# Mutating an antibody Fv against an Armatimonadota NIL domain-containing protein

Target, the NIL domain-containing protein: MALERYTLTFNTLMRNQPILYNLGKKYRLIVTLEKANLSDEAGWVQVAFNGDPDEIQRAVADLNTMGVFVTPIELAPIS

Starting Fv: VH: QITLKESGPTLVKPTQTLTLTCTVSGFSVADYFIHWIRQPPGKALEWLGVILRYDIKQYNAAFMSRLTITKDNSKNQVVLTMNNMDPVDTATYYCARLPVLEGYGMYWGQGTLVTVSS VL: DIQMTQSPSSLSASVGDRVTITCKASQDIFENLAWYQQKPGKAPKLLIYDASTRATGVPDRFSGSGYGTDFTFTISSLQPEDIATYFCQQYLITPLTFGQGTKLEIK

In silico complex, binder last:
Amino acid sequence: MALERYTLTFNTLMRNQPILYNLGKKYRLIVTLEKANLSDEAGWVQVAFNGDPDEIQRAVADLNTMGVFVTPIELAPIS
Amino acid sequence: QITLKESGPTLVKPTQTLTLTCTVSGFSVADYFIHWIRQPPGKALEWLGVILRYDIKQYNAAFMSRLTITKDNSKNQVVLTMNNMDPVDTATYYCARLPVLEGYGMYWGQGTLVTVSS
Amino acid sequence: DIQMTQSPSSLSASVGDRVTITCKASQDIFENLAWYQQKPGKAPKLLIYDASTRATGVPDRFSGSGYGTDFTFTISSLQPEDIATYFCQQYLITPLTFGQGTKLEIK
């Protein structure tokens, strides 16, 4: 089980699609919304994907083909 | 102390493949992202790509056809391979840990100048 | 790709002066902007992230502001050790992109 975080950035055309719901339905991943910043024109969300690394990679590829920009986020230093 | 150090050839001929190794001390490459970034002389920094904790990779599309980033957790090393080098690829190459969203733990290697010429 | 246009390309100022550098993003990056200091022969050092938050250990004279596409970096009272090149960087969308830099000199 891997845990990776991403900023997902999208425009108005993607705002009316249930992107996170569809990912959770299509892939064997737990998808958690952690932060969001939305405007009328665009937005970004920070999400965590928990699951197999191959599933995470497929979900990221799927998001890219939908025109969602995917930027990996690194957490703060080790405990 | 945390350090990253780039090593490899400093002179490469056009069409050859560049291989650079980032050797990391003070943290495990299994636990952190490693980015590769370059700076052509007198120009802006260019992001090449990143390798995440689980061998997940993301590349700058401009370089994606000739760029490979791999890692060896047992050696604590990350390797950049760039095919078909051209004189425009002359730059200082850096490996770095860049957790910008969290604002801390940013570490860059010293960089290594790679010159591509016949 | 998001282009980062930085101005001026070079700047000469006296110790004690207020210095202002601007950075413009080609599209809305919200607050996802960092400022770096790079001295000759050295790797960049993070000064500001999230447009306005100083990194740990960075002196109060360094500050940043802005949101969206237009961002400003300020040194309130220039010190001799501040000779460097300064870059902005966006981190909303990969590829991560950088301004071309502003070379700051003491006159």

The site spanned the target's strands, part of a helix and the loop from Ile73 to Pro77. The heavy chain met Glu4, the helix and that loop, while the light chain covered Thr9, Asn37, Trp44, Phe69 and Thr71.

Antibody residues are marked heavy or light, unmarked residues belong to the target, and numbering is sequential along each chain. All structures and outcomes were computed, and none was checked by experiment. Each mutant was made from, and compared with, the best design so far, called the incumbent.

## Heavy Arg53 to Ser, light Phe30 to Arg

Heavy Arg53 in CDR-H2 formed a salt bridge with Glu4 and a hydrogen bond to the Leu3 backbone. Light Phe30 in CDR-L1 rested against Asn37, Ala42 and Trp44. The mutant ranked far worse. It could not be placed reliably on the target, so its contacts were unknown. Losing the charge pair, the aromatic packing or both may have been responsible.

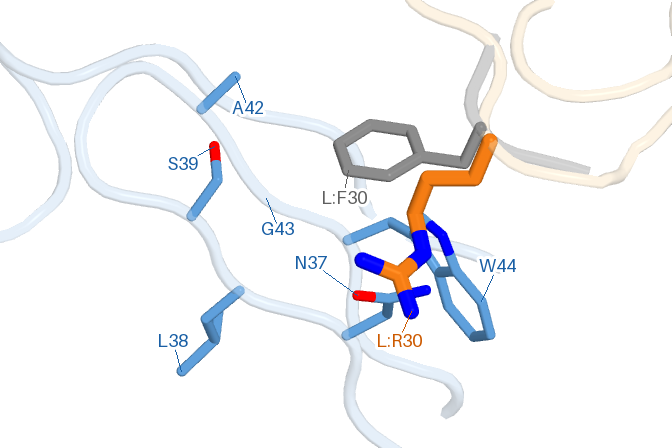
Light Phe30 to Arg, overlaid on the earlier pose near Asn37, Ala42 and Trp44, with the old side chain gray, the new one orange and target residues blue. The close-ups each come from a single predicted structure, whose polar contacts are dashed; some don't hold up in repeat predictions, and the text doesn't count them.

## Heavy Tyr54 to His, light Phe30 to Tyr

Heavy Tyr54 in CDR-H2 touched Ala2, Glu4 and Pro53, and light Phe30 lay on the Trp44 patch. Predicted affinity was essentially unchanged, and the incumbent stayed. The histidine kept Ala2 and Pro53, the tyrosine kept only Trp44, and light Glu31 lost its hydrogen bond to Asn37. Rings at both positions apparently preserved enough packing.

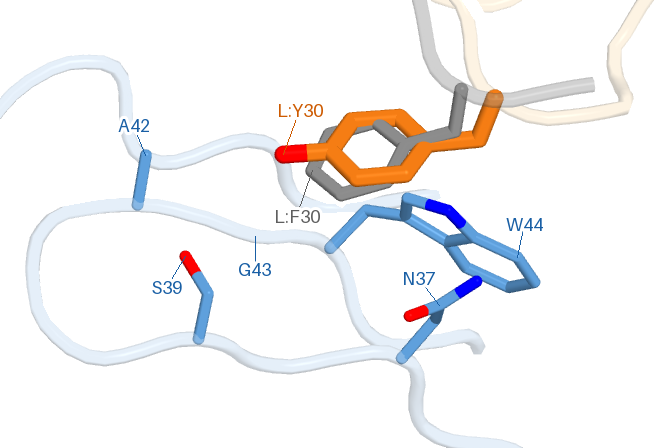
Light Phe30 to Tyr beside Asn37, Ala42 and Trp44.

## Light Asn32 to Phe

Light Asn32 in CDR-L1 only grazed Trp44. With phenylalanine there, predicted binding was stronger, and the mutant became the incumbent. The new ring lay against Trp44, probably covering the indole better than a small amide could. Heavy Val100 also gained contact with Glu74, although light Leu92 left Trp44 and light Glu31 lost its bond to Asn37.

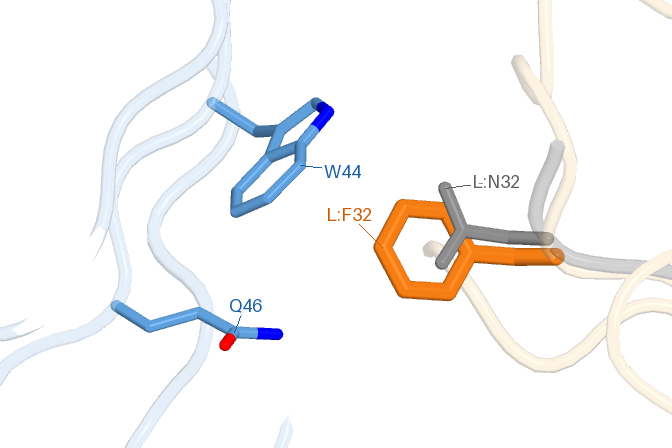
Light Asn32 to Phe with Trp44 and Gln46.

## Heavy Phe33 to Asp, heavy Tyr104 to Leu

Heavy Phe33 in CDR-H1 lay across Pro72, Ile73 and Glu74, and heavy Tyr104 in CDR-H3 touched Ala76. This pair underperformed in silico. The aspartate sat near the negative charges of Glu4 and Glu74, the leucine found no lasting contact, and heavy Arg53 lost its salt bridge. Repulsion was a plausible cause, but could not be separated from the lost packing.

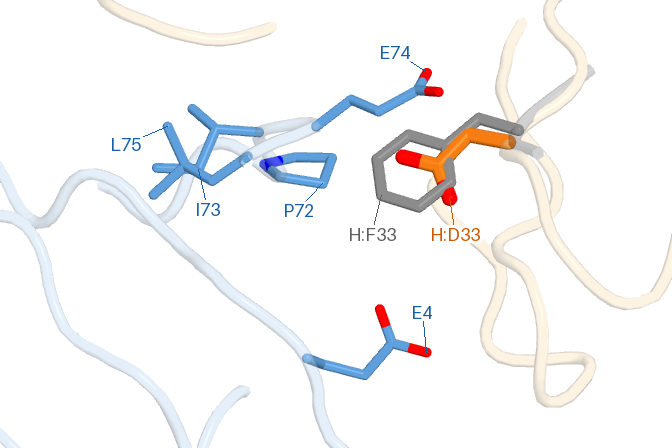
Heavy Phe33 to Asp among Glu4, Pro72, Ile73 and Glu74.

## Heavy Ile56 to Thr

Heavy Ile56 in CDR-H2 leaned on the target's helix at Pro53, Ile56 and Gln57. Predicted affinity decreased. Threonine made a hydrogen bond to Gln57 but gave up the packing, suggesting that nonpolar bulk was worth more here than the polar bond.

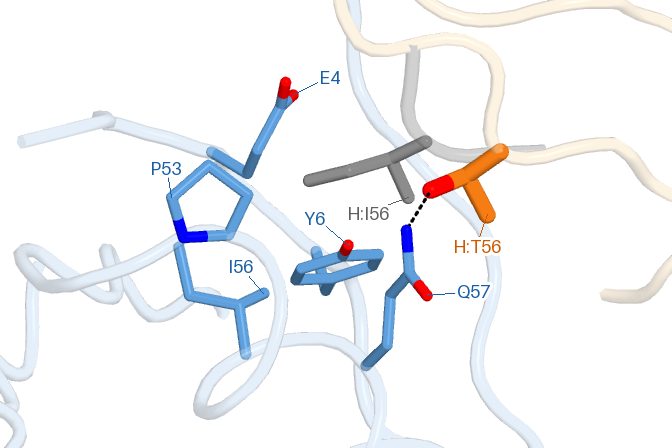
Heavy Ile56 to Thr next to the target's Pro53, Ile56 and Gln57.

## Light Phe30 to Leu, light Tyr91 to Asn

Light Phe30 contacted Ala42 and Trp44, while light Tyr91 in CDR-L3 just brushed Thr71. The mutant ranked worse. Leucine retained only Trp44, and asparagine remained marginal at Thr71. Contacts shifted elsewhere too: heavy Leu101 gained a backbone hydrogen bond with Glu74, but heavy Tyr32 left Glu74 and light Leu92 left Thr9. Either lost ring might have helped to seat the light chain.

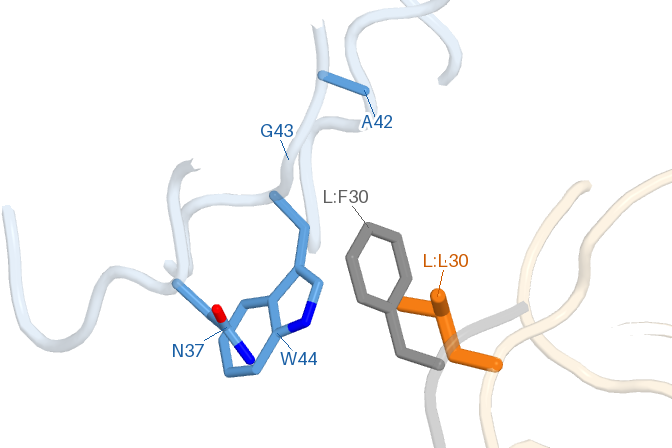
Light Phe30 to Leu near Ala42 and Trp44.

## Heavy Tyr32 to His, light Thr94 to Leu

Heavy Tyr32 in CDR-H1 rested on Glu74 and Pro77. Light Thr94 in CDR-L3 touched Thr71 and hydrogen-bonded to it through its own backbone. The mutant outperformed the incumbent in silico and replaced it. Histidine formed a hydrogen bond to Glu74, and leucine reached across both Thr71 and Pro72. A polar partner for the carboxylate and wider nonpolar cover could each have contributed.

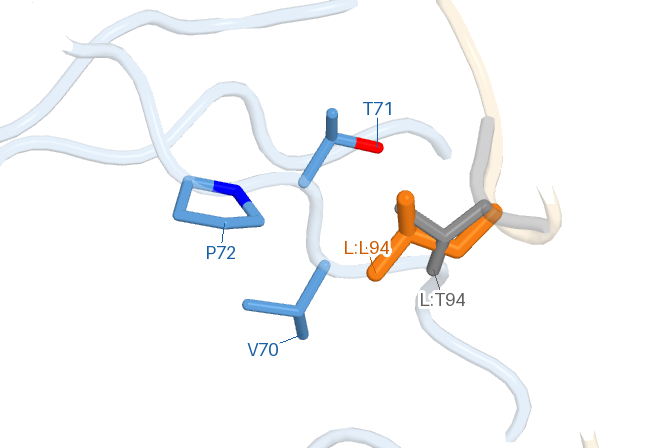
Light Thr94 to Leu alongside Val70, Thr71 and Pro72.

## Heavy Phe33 to Tyr

Heavy Phe33 covered Pro72 through Glu74, with its backbone hydrogen-bonded to Glu74. The mutation was predicted to be harmless but offered no clear gain, and was not kept. Tyrosine preserved those contacts and added hydrogen bonds to Glu4 and the Ile73 backbone. These may only have repaid the cost of taking a hydroxyl out of water.

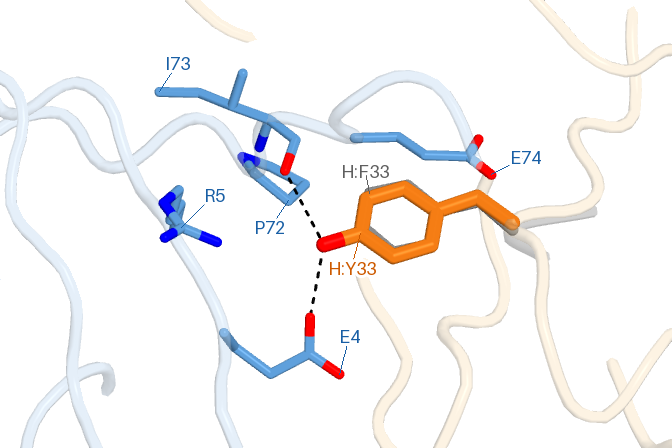
Heavy Phe33 to Tyr with Glu4, Pro72, Ile73 and Glu74.

## Heavy His32 to Tyr, light Ile93 to Ala

Heavy His32 held Glu74 by a hydrogen bond, and light Ile93 in CDR-L3 sat against Thr9 and Phe69. Predicted binding was much weaker. The restored tyrosine touched Glu74 and Pro77 without that bond, and alanine reached Phe69 but not Thr9. Both chains thus gave up an interaction, and either loss may have mattered.

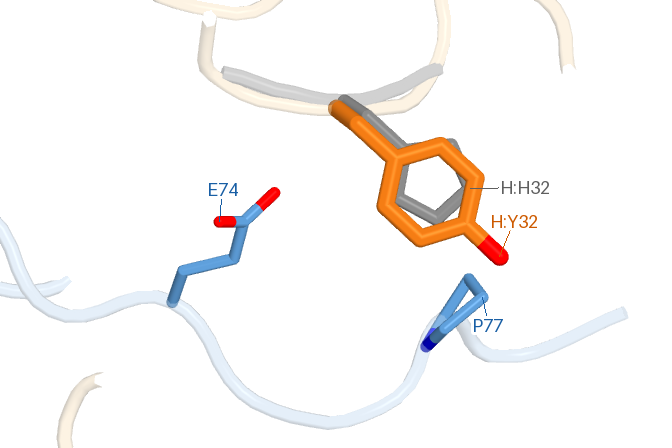
Heavy His32 to Tyr beside Glu74 and Pro77.

## Heavy Tyr54 to His

Heavy Tyr54, still against Ala2, Glu4 and Pro53, was now mutated alone. The mutant ranked about level with the incumbent, which stayed. Histidine again held Ala2 and Pro53 without Glu4, so packing against Glu4 from this position seemed dispensable.

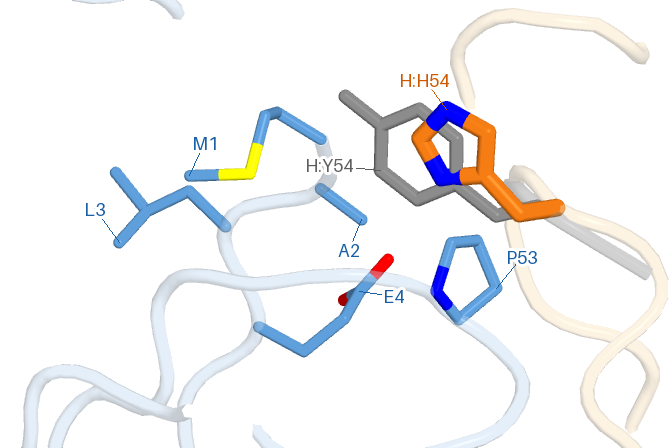
Heavy Tyr54 to His near Ala2, Glu4 and Pro53.

## Light Phe32 to Trp

Light Phe32 lay against Trp44. Enlarging its ring was predicted to be harmful. The new tryptophan also touched Trp44, so the contacts did not explain the result. Since asparagine had also ranked below phenylalanine, the position may have suited a ring of limited size.

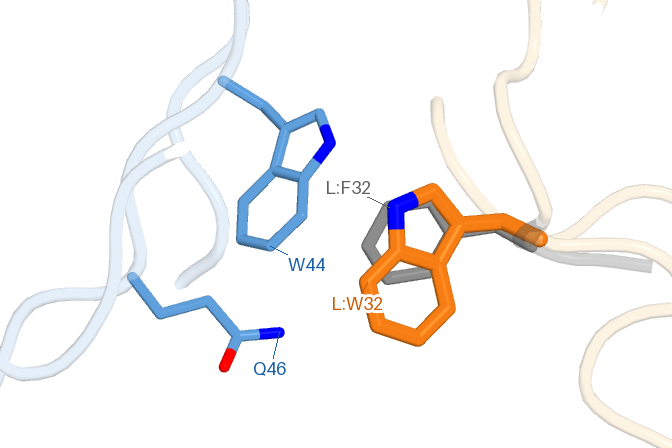
Light Phe32 to Trp next to Trp44 and Gln46.

## Light Ile93 to Ser

Light Ile93 bridged the strand residues Thr9 and Phe69. Serine decreased the predicted affinity. It kept only Phe69, and neighbouring light Leu92 lost Thr9 as well. Like alanine earlier, serine was probably too short to span this patch.

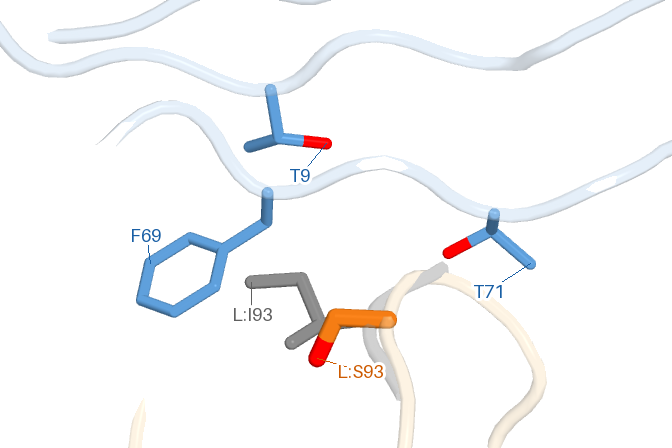
Light Ile93 to Ser with Thr9, Phe69 and Thr71.

## Light Phe30 to Tyr, light Leu96 to Tyr

Light Phe30 touched Ala42 and Trp44, whereas light Leu96 in CDR-L3 had no consistent target contact. Predicted affinity increased, making this mutant the incumbent. Light Tyr30 kept Trp44 alone, and light Tyr96 reached Thr71, possibly filling a gap. Light Tyr30 had earlier been part of a neutral pair, but neither mutation was tried alone, so the gain belonged to the combination.

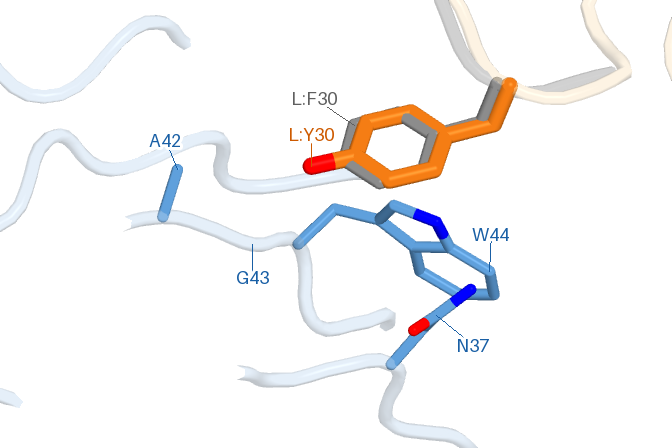
Light Phe30 to Tyr near Asn37, Ala42 and Trp44.

## Heavy Phe33 to Thr, light Leu94 to Gln

Heavy Phe33 spanned Pro72 through Glu74, and light Leu94 covered Thr71 and Pro72. The mutant underperformed by a wide margin in silico. Threonine offered just a hydrogen bond to Glu74, and glutamine merely skimmed Val70 through Pro72. Heavy His32 also lost its Glu74 bond and Pro77 contact, and heavy Ile56 left Gln57. Stripping the nonpolar cover around Pro72 likely loosened the wider interface.

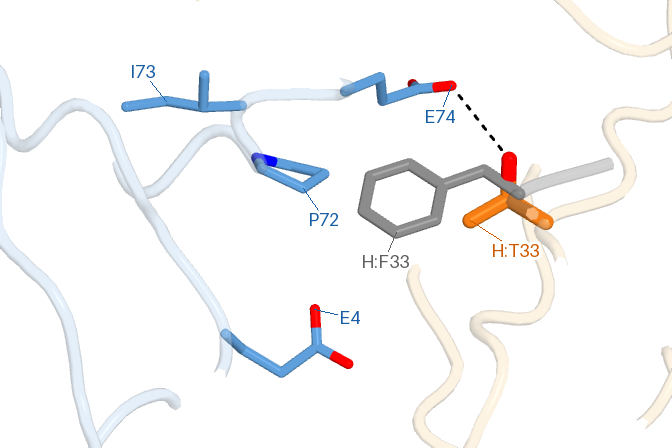
Heavy Phe33 to Thr beside Pro72, Ile73 and Glu74.

## Heavy Arg53 to Ala, light Ile93 to Thr

Heavy Arg53 engaged Glu4 and the Leu3 backbone, while light Ile93 contacted Thr9 and Phe69. Together the mutations were predicted to be very harmful. No dependable pose emerged from which to read new contacts. Both mutants lacking heavy Arg53 ended this way, which hinted at an anchoring role, though each carried a second mutation.

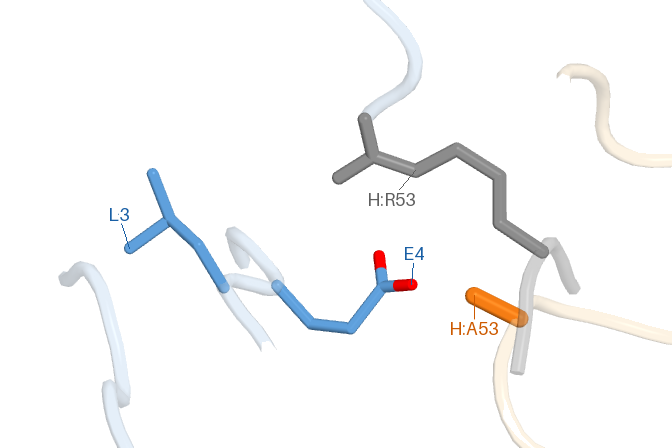
Heavy Arg53 to Ala, overlaid on the earlier pose, with Leu3 and Glu4.

## Heavy Phe33 to Tyr, on the updated light chain

Heavy Phe33 still lay over Pro72 through Glu74, now with light Tyr30 and light Tyr96 present. Predicted binding hardly moved, and phenylalanine was retained. The hydrogen bonds to Glu4 and the Ile73 backbone reappeared, supporting the idea that the ring mattered more than the hydroxyl.

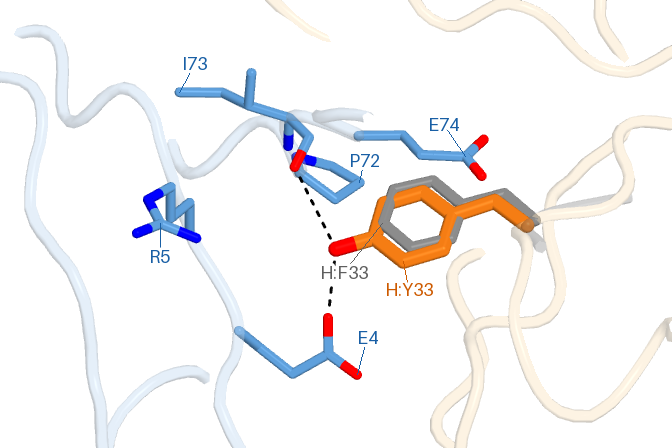
Heavy Phe33 to Tyr among Glu4, Pro72, Ile73 and Glu74.

## Heavy Leu98 to Ala, heavy Val100 to Thr

Neither of these CDR-H3 residues touched the target consistently in the incumbent. The mutant ranked about the same and was not carried forward. Alanine came just within reach of Glu74, and threonine met Ala76. These contacts were probably too peripheral to matter much.

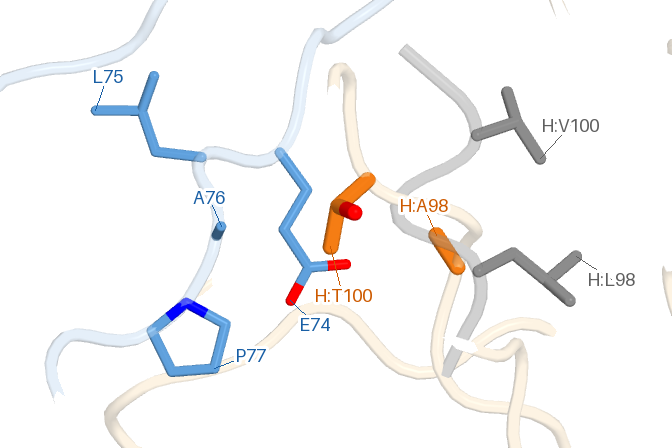
Heavy Leu98 to Ala and heavy Val100 to Thr near Glu74 and Ala76, with the old binder overlaid on the new pose.

## Heavy Tyr54 to His, heavy Val100 to Thr

Heavy Tyr54 contacted Ala2, Glu4 and Pro53, and heavy Val100 had no stable partner on the target. Predicted affinity stayed much as it was, leaving the incumbent in place. Histidine kept Ala2 and Pro53, while threonine touched Leu75 and Ala76. Both positions again appeared to tolerate these conservative changes.

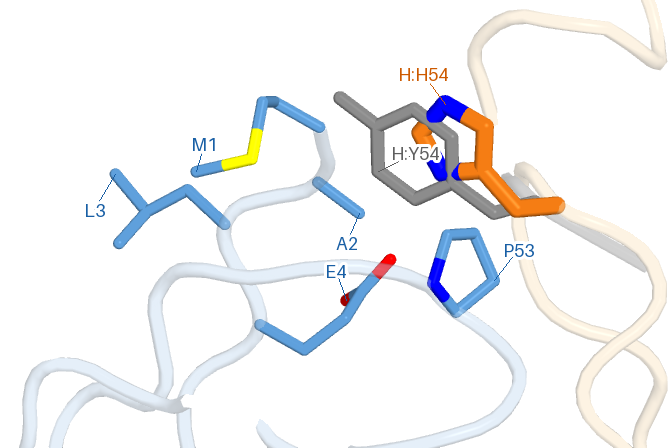
Heavy Tyr54 to His beside Ala2, Glu4 and Pro53.

## The best design and what the target favored

The best design was the mutant that introduced light Phe30 to Tyr and light Leu96 to Tyr. It also inherited light Asn32 to Phe, heavy Tyr32 to His and light Thr94 to Leu. It ranked far better than the start, with a confidently predicted interface.

Final Fv: VH: QITLKESGPTLVKPTQTLTLTCTVSGFSVADHFIHWIRQPPGKALEWLGVILRYDIKQYNAAFMSRLTITKDNSKNQVVLTMNNMDPVDTATYYCARLPVLEGYGMYWGQGTLVTVSS VL: DIQMTQSPSSLSASVGDRVTITCKASQDIYEFLAWYQQKPGKAPKLLIYDASTRATGVPDRFSGSGYGTDFTFTISSLQPEDIATYFCQQYLILPYTFGQGTKLEIK

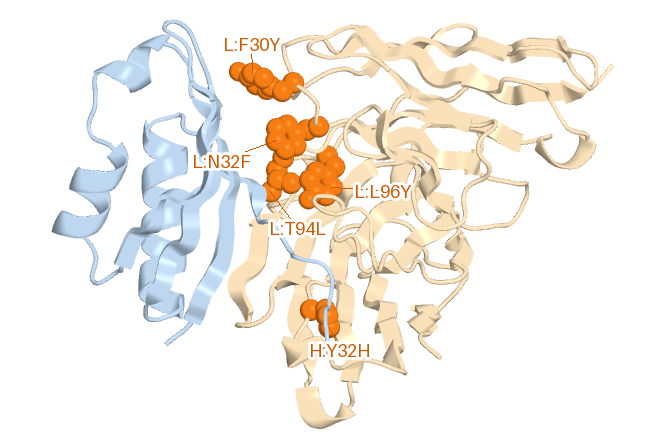
The whole final complex, with the target pale blue, the binder pale orange and side chains that differ from the start as orange spheres.

The predictions favored nonpolar and aromatic cover over much of the site. Around Thr71 and Pro72, that meant phenylalanine or tyrosine at heavy position 33, together with light Leu94 and light Tyr96. Trp44 was best served by light Phe32, with another ring at light position 30. Branched hydrophobic side chains suited light position 93, over Thr9 and Phe69, and heavy position 56, against the helix. The best design also gave the site's glutamates polar partners: heavy Arg53 for Glu4 and heavy His32 for Glu74.

The predictions disfavored tryptophan at light position 32 and small polar replacements for heavy Ile56 or light Ile93. On the less direct evidence of paired mutations, they also argued against removing heavy Arg53, putting an acidic or small polar residue at heavy position 33, or placing glutamine at light position 94. Heavy positions 54, 98 and 100 tolerated the changes tried. An added hydrogen bond was no guarantee of stronger predicted binding, especially when it came at the expense of packing.